Mutating a nanobody against a Mucorales NUDIX hydrolase domain-like protein

The target, a NUDIX hydrolase domain-like protein from Mucorales, or possibly one domain of it: EYGLTAREGRANNTVDENGIRQVAGCLPIDPINHRFLLITSTSDKNVWVIPKGGWEQDETVRQAAMRETWEEAGVKGPLTRHIGTFVEKAREGGIRAHHWIYEMEIREVAQRFPEEHKRERRW

The starting binder, a nanobody: EVQLVESGGGLVQAGGFLRLSCELRGSTDSGYTIAWFRQAPGKEREFVAGMFLITFYAEFVKGRFTISRDNAKSTVYLQMSSLKPEDTAIYFCARRSGLAVAKRSRNFDYWGRGTQVTVSS

Predicted structure:
Amino acid sequence: EYGLTAREGRANNTVDENGIRQVAGCLPIDPINHRFLLITSTSDKNVWVIPKGGWEQDETVRQAAMRETWEEAGVKGPLTRHIGTFVEKAREGGIRAHHWIYEMEIREVAQRFPEEHKRERRW
Amino acid sequence: EVQLVESGGGLVQAGGFLRLSCELRGSTDSGYTIAWFRQAPGKEREFVAGMFLITFYAEFVKGRFTISRDNAKSTVYLQMSSLKPEDTAIYFCARRSGLAVAKRSRNFDYWGRGTQVTVSS
């Protein structure tokens, strides 16, 4: 679903067998112009991040990556590869989350999208 | 604890080349951003180049410097070419948690001691 409805809270987030939160996202790529699409961080507008968010239990990791990219960056397209799974560590040394990052070939850039008021887009 | 160890600095003639290295020690985190900054005497530390999944550069670089990584050695490089006297500075390697384009020194948590680059005319 790609409507403008805000996503639910984190009650349905996926964790692995060790209780580690699973996050999915995309690096959206314009292969014709050799550009990447990034969005502003909500905590620091001078920092530009890839779109990503929690993987919910009712979807696959690829569906979560695509959904978060739509919600946060307003772009759609096929996932061309799994770039990697990255570890986010907590300050105390434990693992806070795993980040599943895919490459998306951008096919569509929407003018309106769910988080357009929270995010700026930059190429 | 994360440690960053720079090497490769030195004295070079204008138009010359240097390759700086930054070895990352103590890190098991794979979701981070590495950047090079520099600081000339009497000036503030300024962003030079950074990388995570993509590379990004300060405008003054103009293709003269290239950042790269060797994951097997846990080492990030800054290949500098066409060096100019105004490139003279102490070059610092820095790391932040998270995959992001970040260009301000306050965006980075861990810093190396720096390596001196001196470009004579």

The site includes a target strand running through Phe86, Val87, Glu88 and Lys89, nearby strand residues such as Leu27, Phe36 and Leu38, and a loop from Asp44 to Ile50. The nanobody meets it with its binding loops CDR1, CDR2 and CDR3. Residues are numbered sequentially along each chain, not by an antibody scheme. Every structure and outcome here is a computed prediction, with no measurement behind it. Each trial mutates the best binder so far, called the parent, and its mutations carry forward only if the variant becomes the new parent.

Binder Asn107, in CDR3, hydrogen-bonds to the target's Asp44. Would mutating asparagine 107 to tyrosine strengthen the grip? No, predicted binding stays roughly where it was. Tyrosine keeps the bond and lies against target Asp44, Asn46 and Val47, but binder Arg104 stops packing on Asn46. The gain and loss may cancel.

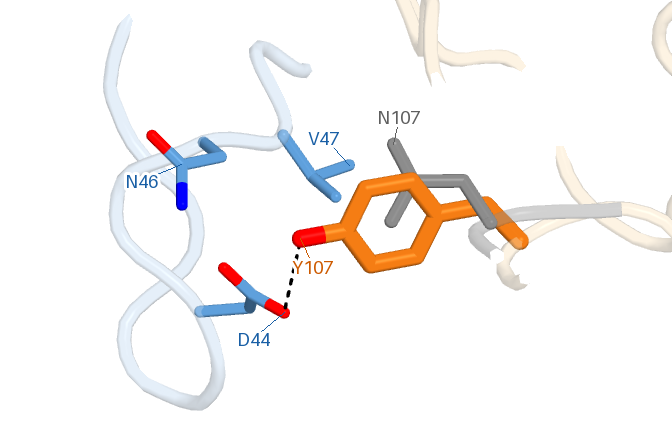
Asparagine 107 to tyrosine near target Asp44, Asn46 and Val47, with the old side chain gray, the new one orange and target residues blue. These views use one predicted model apiece and draw its polar contacts as dashes; the description keeps to bonds found in a majority of the models.

In CDR1, Thr28 hydrogen-bonds to target Lys89, while Ala100 in CDR3 only grazes target Val47, Trp48 and Val49. What would you expect from threonine 28 to lysine together with alanine 100 to aspartate? Probably nothing, according to the prediction. Asp100 rests on Val47 and Val49, and binder Val101 gains packing on Trp48. However, Lys28 hardly reaches Lys89, and binder Gly31 loses its backbone bond to target Val87, so CDR3 seems to gain what CDR1 gives up.

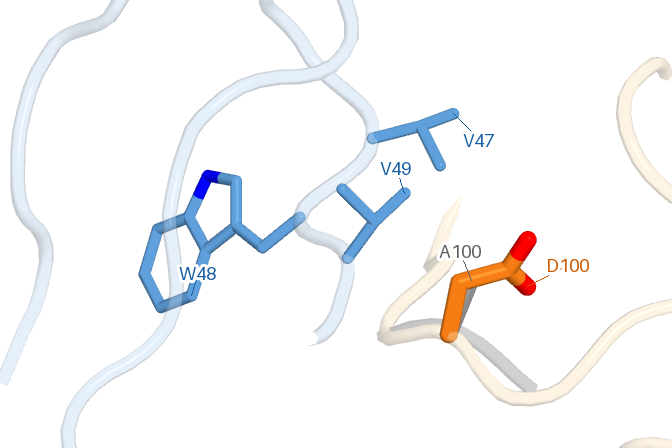
Alanine 100 to aspartate, with target Val47, Trp48 and Val49.

Binder Asp29 in CDR1 rests on target Lys89, and Ile54 in CDR2 on target Leu27 and Phe36. Would swapping the parent for a variant with aspartate 29 to tyrosine and isoleucine 54 to methionine improve the design? No, it is a predicted setback. Tyr29 finds no steady partner, Met54 trades Leu27 for target Leu38, and binder Leu53 shifts from target Ile83 to Ile50. Binder Ser30 and Gly31 lose their hydrogen bonds to target Val87, a plausible cost, though either mutation could be responsible.

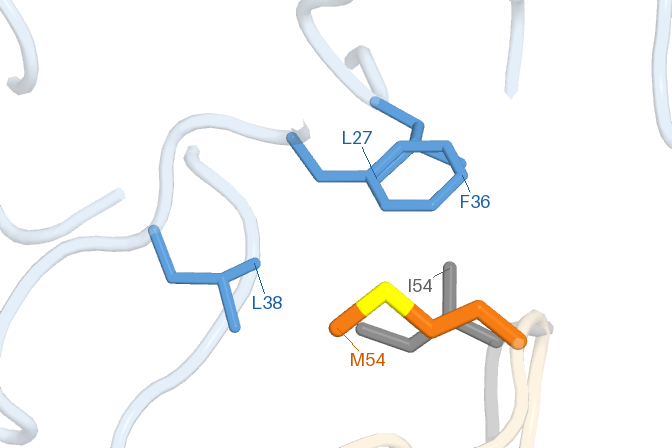
Isoleucine 54 to methionine, with target Leu27, Phe36 and Leu38.

Arg104 in CDR3 lies against target Asn46 and hydrogen-bonds to it. Would arginine 104 to lysine tighten the hold? No, the modelled hold is about the same. Lysine keeps the charge but makes no lasting contact, which suggests that the link to Asn46 contributes little.

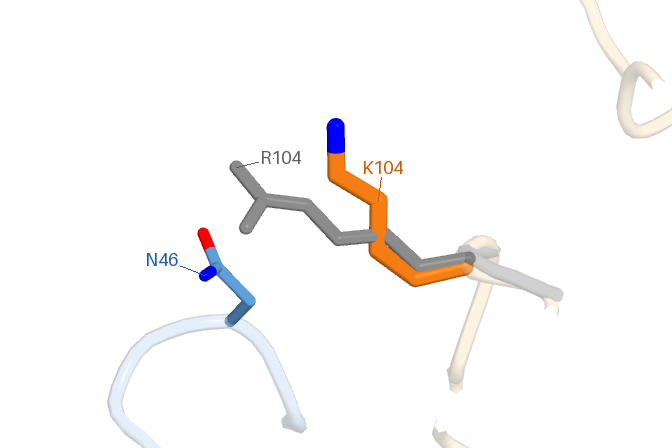
Arginine 104 to lysine, with target Asn46.

Ser30 in CDR1 hydrogen-bonds to the backbone of target Val87, and binder Ala100 brushes target Val47 to Val49. What would serine 30 to aspartate plus alanine 100 to phenylalanine do to binding? Probably weaken it greatly, as modelled. No reliable bound arrangement emerges. A charge beside the target's backbone could be unwelcome, or the ring could crowd its loop, but the pair cannot be separated.

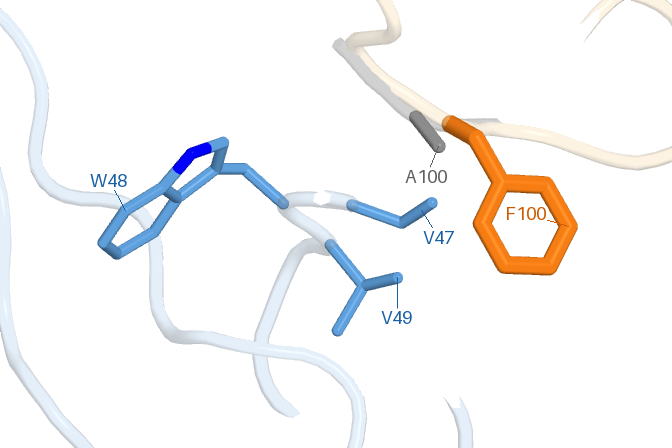
Alanine 100 to phenylalanine, with target Val47, Trp48 and Val49.

Gly31 in CDR1 makes a backbone-to-backbone hydrogen bond with target Val87. Would the variant with glycine 31 to proline improve on the parent? No, the prediction is a step back. Proline touches target Phe86, Glu88 and His99, but the bond disappears, as does the packing of binder Asp29 on target Lys89 and binder Leu99 on Phe86. Proline has no amide hydrogen and restricts the backbone, so it probably spoils the pairing with the strand.

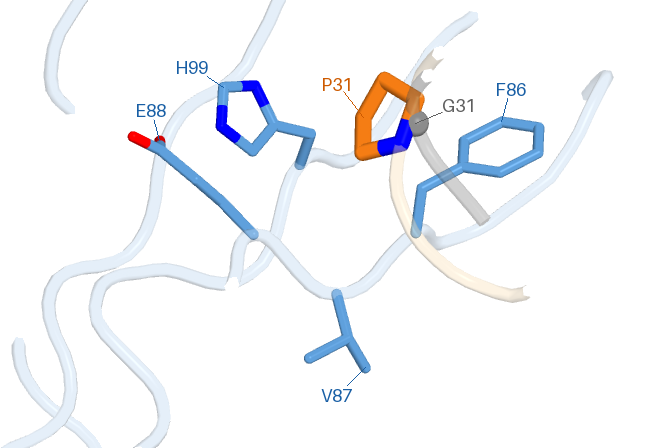
Glycine 31 to proline, with target Phe86, Val87, Glu88 and His99.

Starting again from binder Gly31 and its bond to target Val87, would glycine 31 to serine strengthen the grip? No, computed binding hardly moves. Serine preserves the bond and adds contact with target Glu88. There is evidently room for a side chain, but this small polar one seems to offer little.

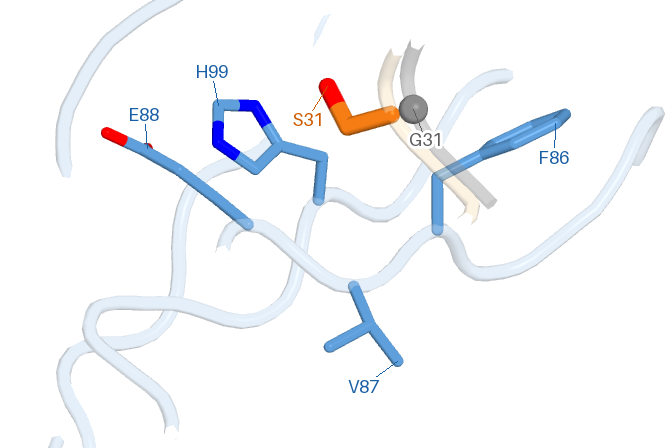
Glycine 31 to serine, with target Phe86, Val87, Glu88 and His99.

Next door, binder Ser30 bonds to the backbone of target Val87. What would you expect serine 30 to threonine to do? Probably nothing to predicted binding. Threonine, also a small hydroxyl residue, keeps that interaction and adds a backbone-to-backbone bond with Val87, without apparent benefit.

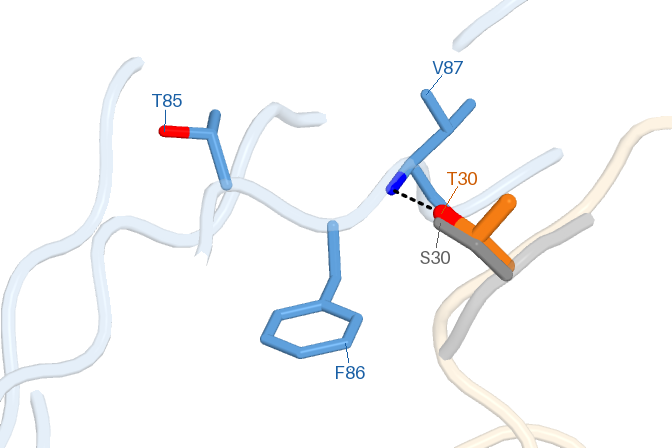
Serine 30 to threonine, with target Thr85, Phe86 and Val87.

Binder Gly31 pairs with target Val87, and Phe52 in CDR2 just skims target Ile50. Would adopting glycine 31 to alanine with phenylalanine 52 to methionine improve the design? Yes, it is a predicted improvement and becomes the parent. Ala31 keeps the backbone bond while packing on target Phe86 and Glu88. Met52 reaches target Leu38, and binder Leu53 moves from target Ile83 to Ile50. Better nonpolar packing is a likely reason, though neither mutation can be credited alone.

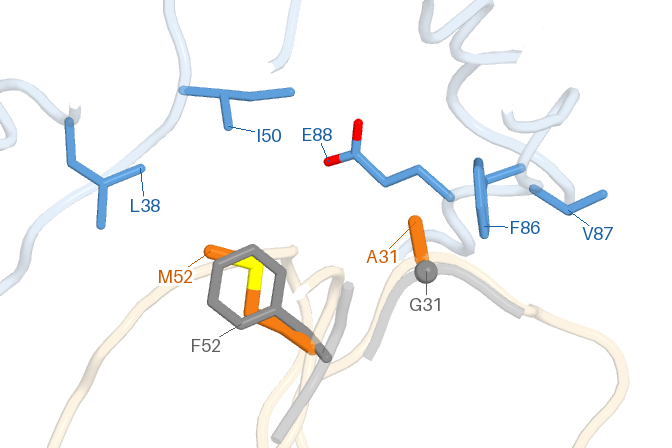
Glycine 31 to alanine and phenylalanine 52 to methionine, with target Leu38, Ile50, Phe86, Val87 and Glu88.

Binder Ala31 now sits on target Phe86 and Glu88 and bonds to Val87. Would alanine 31 to phenylalanine strengthen the grip? Yes, it strengthens predicted binding, and this variant is the new parent. The ring keeps those contacts and extends to the target's Lys52 and His99. It probably fills space that smaller residues leave open while, unlike proline, preserving the backbone bond.

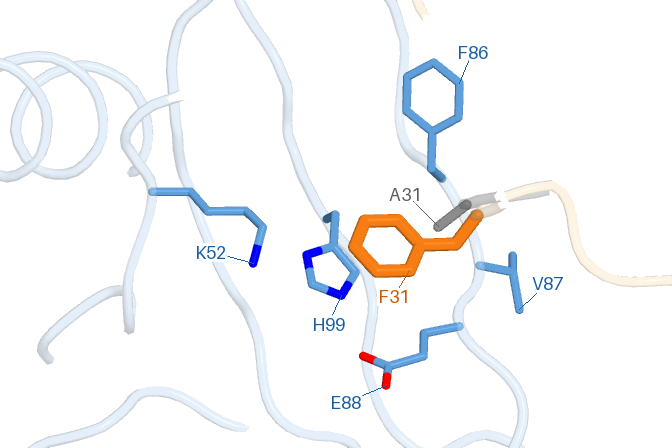
Alanine 31 to phenylalanine, with target Lys52, Phe86, Val87, Glu88 and His99.

Leu53 in CDR2 nestles against target Leu27, Ile50 and Phe86, and binder Asn107 bonds to target Asp44. What do you expect from leucine 53 to lysine with asparagine 107 to aspartate? Probably much weaker binding, since the prediction falls sharply and yields no trustworthy complex. Lysine would put a charge into a hydrophobic patch, and aspartate would face another negative charge. Either could do the damage.

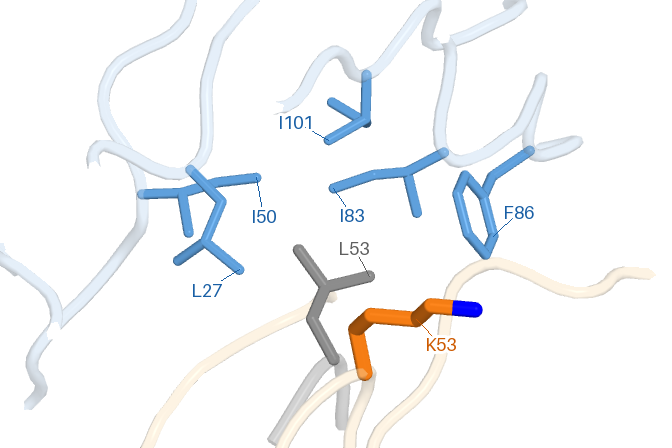
Leucine 53 to lysine, with target Leu27, Ile50, Ile83, Phe86 and Ile101.

Leu99 in CDR3 packs against target Phe86. Would the variant with leucine 99 to aspartate be a better binder? No, it is a large predicted setback. Aspartate leaves Phe86 and only grazes target Val49, while binder Leu53 loses target Leu27. A short, charged side chain is a poor partner for an aromatic ring, and it probably unsettles the surrounding hydrophobic cluster.

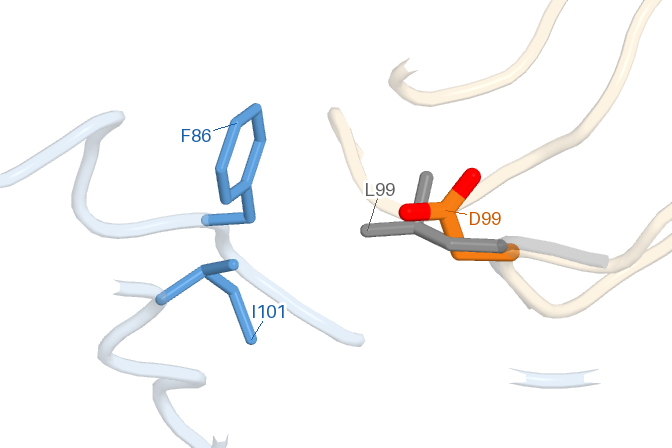
Leucine 99 to aspartate, with target Phe86 and Ile101.

In CDR3, Ala100 lightly touches target Val47 to Val49, and in this parent Arg106 forms a salt bridge with target Asp44. Would alanine 100 to serine with arginine 106 to glutamate tighten the hold? No, predicted binding stays about level. Serine sits much as alanine does, and Glu106 has no stable contact. The salt bridge appears dispensable, perhaps because water competes for such charges.

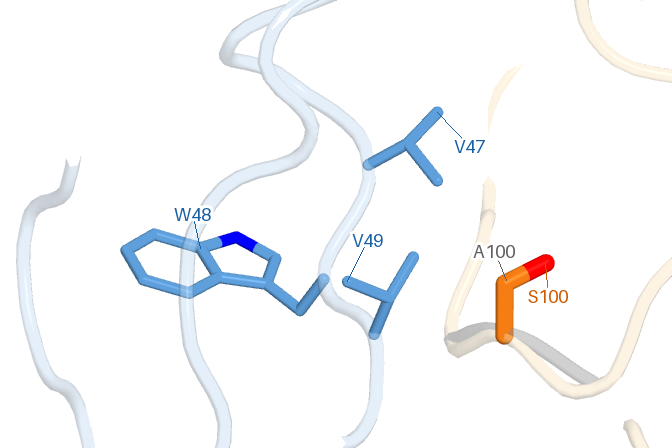
Alanine 100 to serine, with target Val47, Trp48 and Val49.

Val101 in CDR3 packs on target Leu38 and pairs its backbone with that of target Trp48. What would valine 101 to arginine do to binding? Probably strengthen it greatly, by the prediction, and the variant becomes the parent. Arginine makes the same contacts as valine. Its long aliphatic stem can pack like a nonpolar side chain, but the contacts do not explain so large a gain.

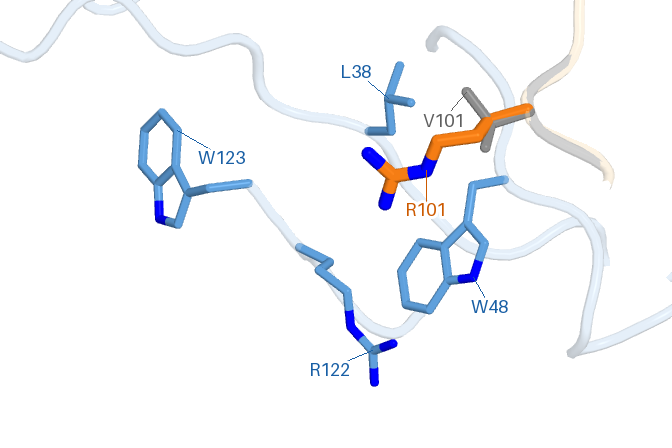
Valine 101 to arginine, with target Leu38, Trp48, Arg122 and Trp123.

Binder Leu53 covers target Leu27, Ile50 and Phe86, and binder Leu99 also leans on Phe86. Would leucine 53 to glutamine with leucine 99 to threonine improve on the parent? No, it is a severe predicted setback, with no dependable binding pose. Neither replacement is charged, so losing nonpolar surface here may be harmful in itself, although each mutation's share is unknown.

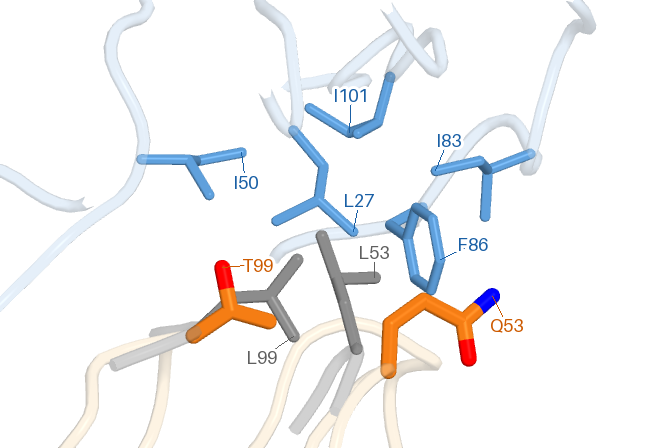
Leucine 53 to glutamine and leucine 99 to threonine, laid onto the parent's pose, with target Leu27, Ile50, Ile83, Phe86 and Ile101.

In the current parent, binder Ser30 bonds to the backbone of target Val87 through its own backbone as well as its side chain. Would serine 30 to threonine strengthen the grip in this setting? No, modelled binding is again about unchanged. Threonine reproduces the bonding, and its extra methyl group seems neither to help nor to intrude.

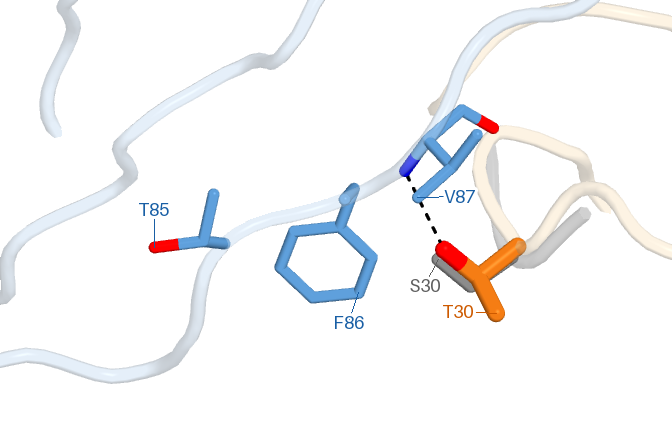
Serine 30 to threonine, with target Thr85, Phe86 and Val87.

With binder Ser30 still bonded to target Val87, what would you expect from serine 30 to tryptophan? Probably far weaker binding, as computed, and no convincing complex is found. Tryptophan lacks the hydroxyl and is likely too bulky for a position so close to the target's strand.

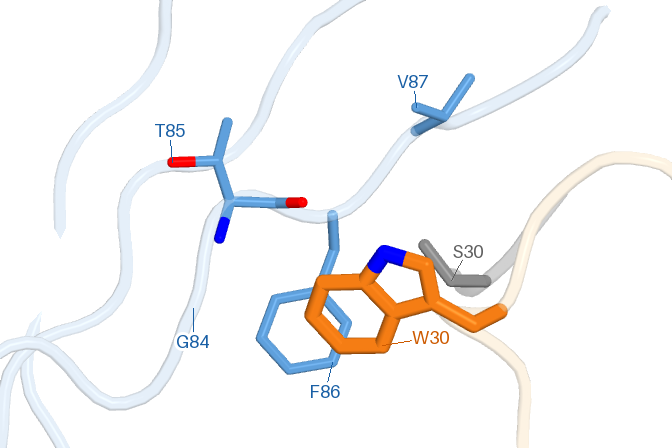
Serine 30 to tryptophan, laid onto the parent's pose, with target Gly84, Thr85, Phe86 and Val87.

Binder Phe31 packs on target Lys52, Phe86, Glu88 and His99 and bonds to Val87, while binder Arg101 contacts target Leu38 and Trp48. Would phenylalanine 31 to glycine with arginine 101 to valine improve the design? No, predicted binding drops steeply. Gly31 only brushes Phe86 and Val87, Val101 keeps arginine's contacts, and binder Met52 regains packing on Leu38. The loss agrees with the earlier gains at these positions and suggests that Met52 cannot stand in for them.

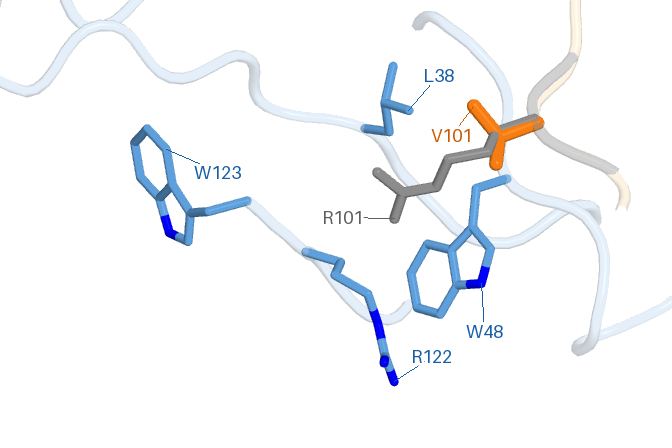
Arginine 101 to valine, with target Leu38, Trp48, Arg122 and Trp123.

The best design overall carries glycine 31 to phenylalanine, phenylalanine 52 to methionine and valine 101 to arginine. It is predicted to bind far better than the start, with a confidently modelled interface.

Its sequence: EVQLVESGGGLVQAGGFLRLSCELRGSTDSFYTIAWFRQAPGKEREFVAGMMLITFYAEFVKGRFTISRDNAKSTVYLQMSSLKPEDTAIYFCARRSGLARAKRSRNFDYWGRGTQVTVSS

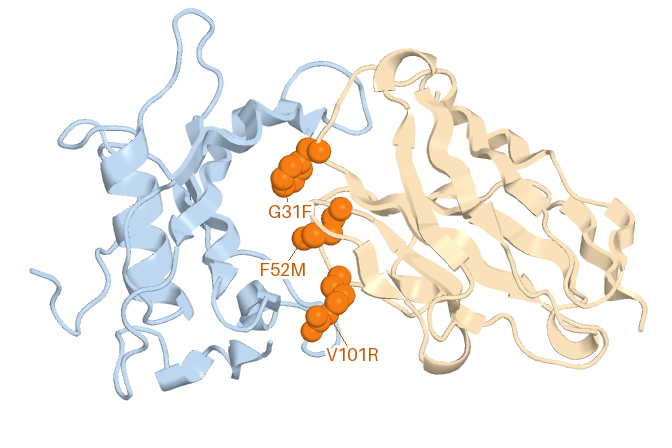
The final complex, with the target pale blue, the binder pale orange and the side chains that differ from the start as orange spheres.

The predictions favor a binder that pairs CDR1 with the target's backbone at Val87 and surrounds target Phe86 with nonpolar side chains. Binder position 30 suits a small hydroxyl residue, serine or threonine. Position 31 does best with phenylalanine, which keeps the backbone bond and reaches target Lys52 and His99. Leucines at binder positions 53 and 99 complete the cluster, although the evidence for 53 comes only from paired mutations. At binder position 101, beside target Leu38 and Trp48, arginine is strongly preferred to valine for reasons the contacts leave open. Met52 is carried along without proof of a benefit of its own.

The polar contacts of binder positions 104, 106 and 107 with target Asp44 and Asn46 look more negotiable, though aspartate at 107 remains suspect. The predictions argue against bulk at binder position 30, proline at 31, and charged or polar replacements for the leucines that meet target Phe86.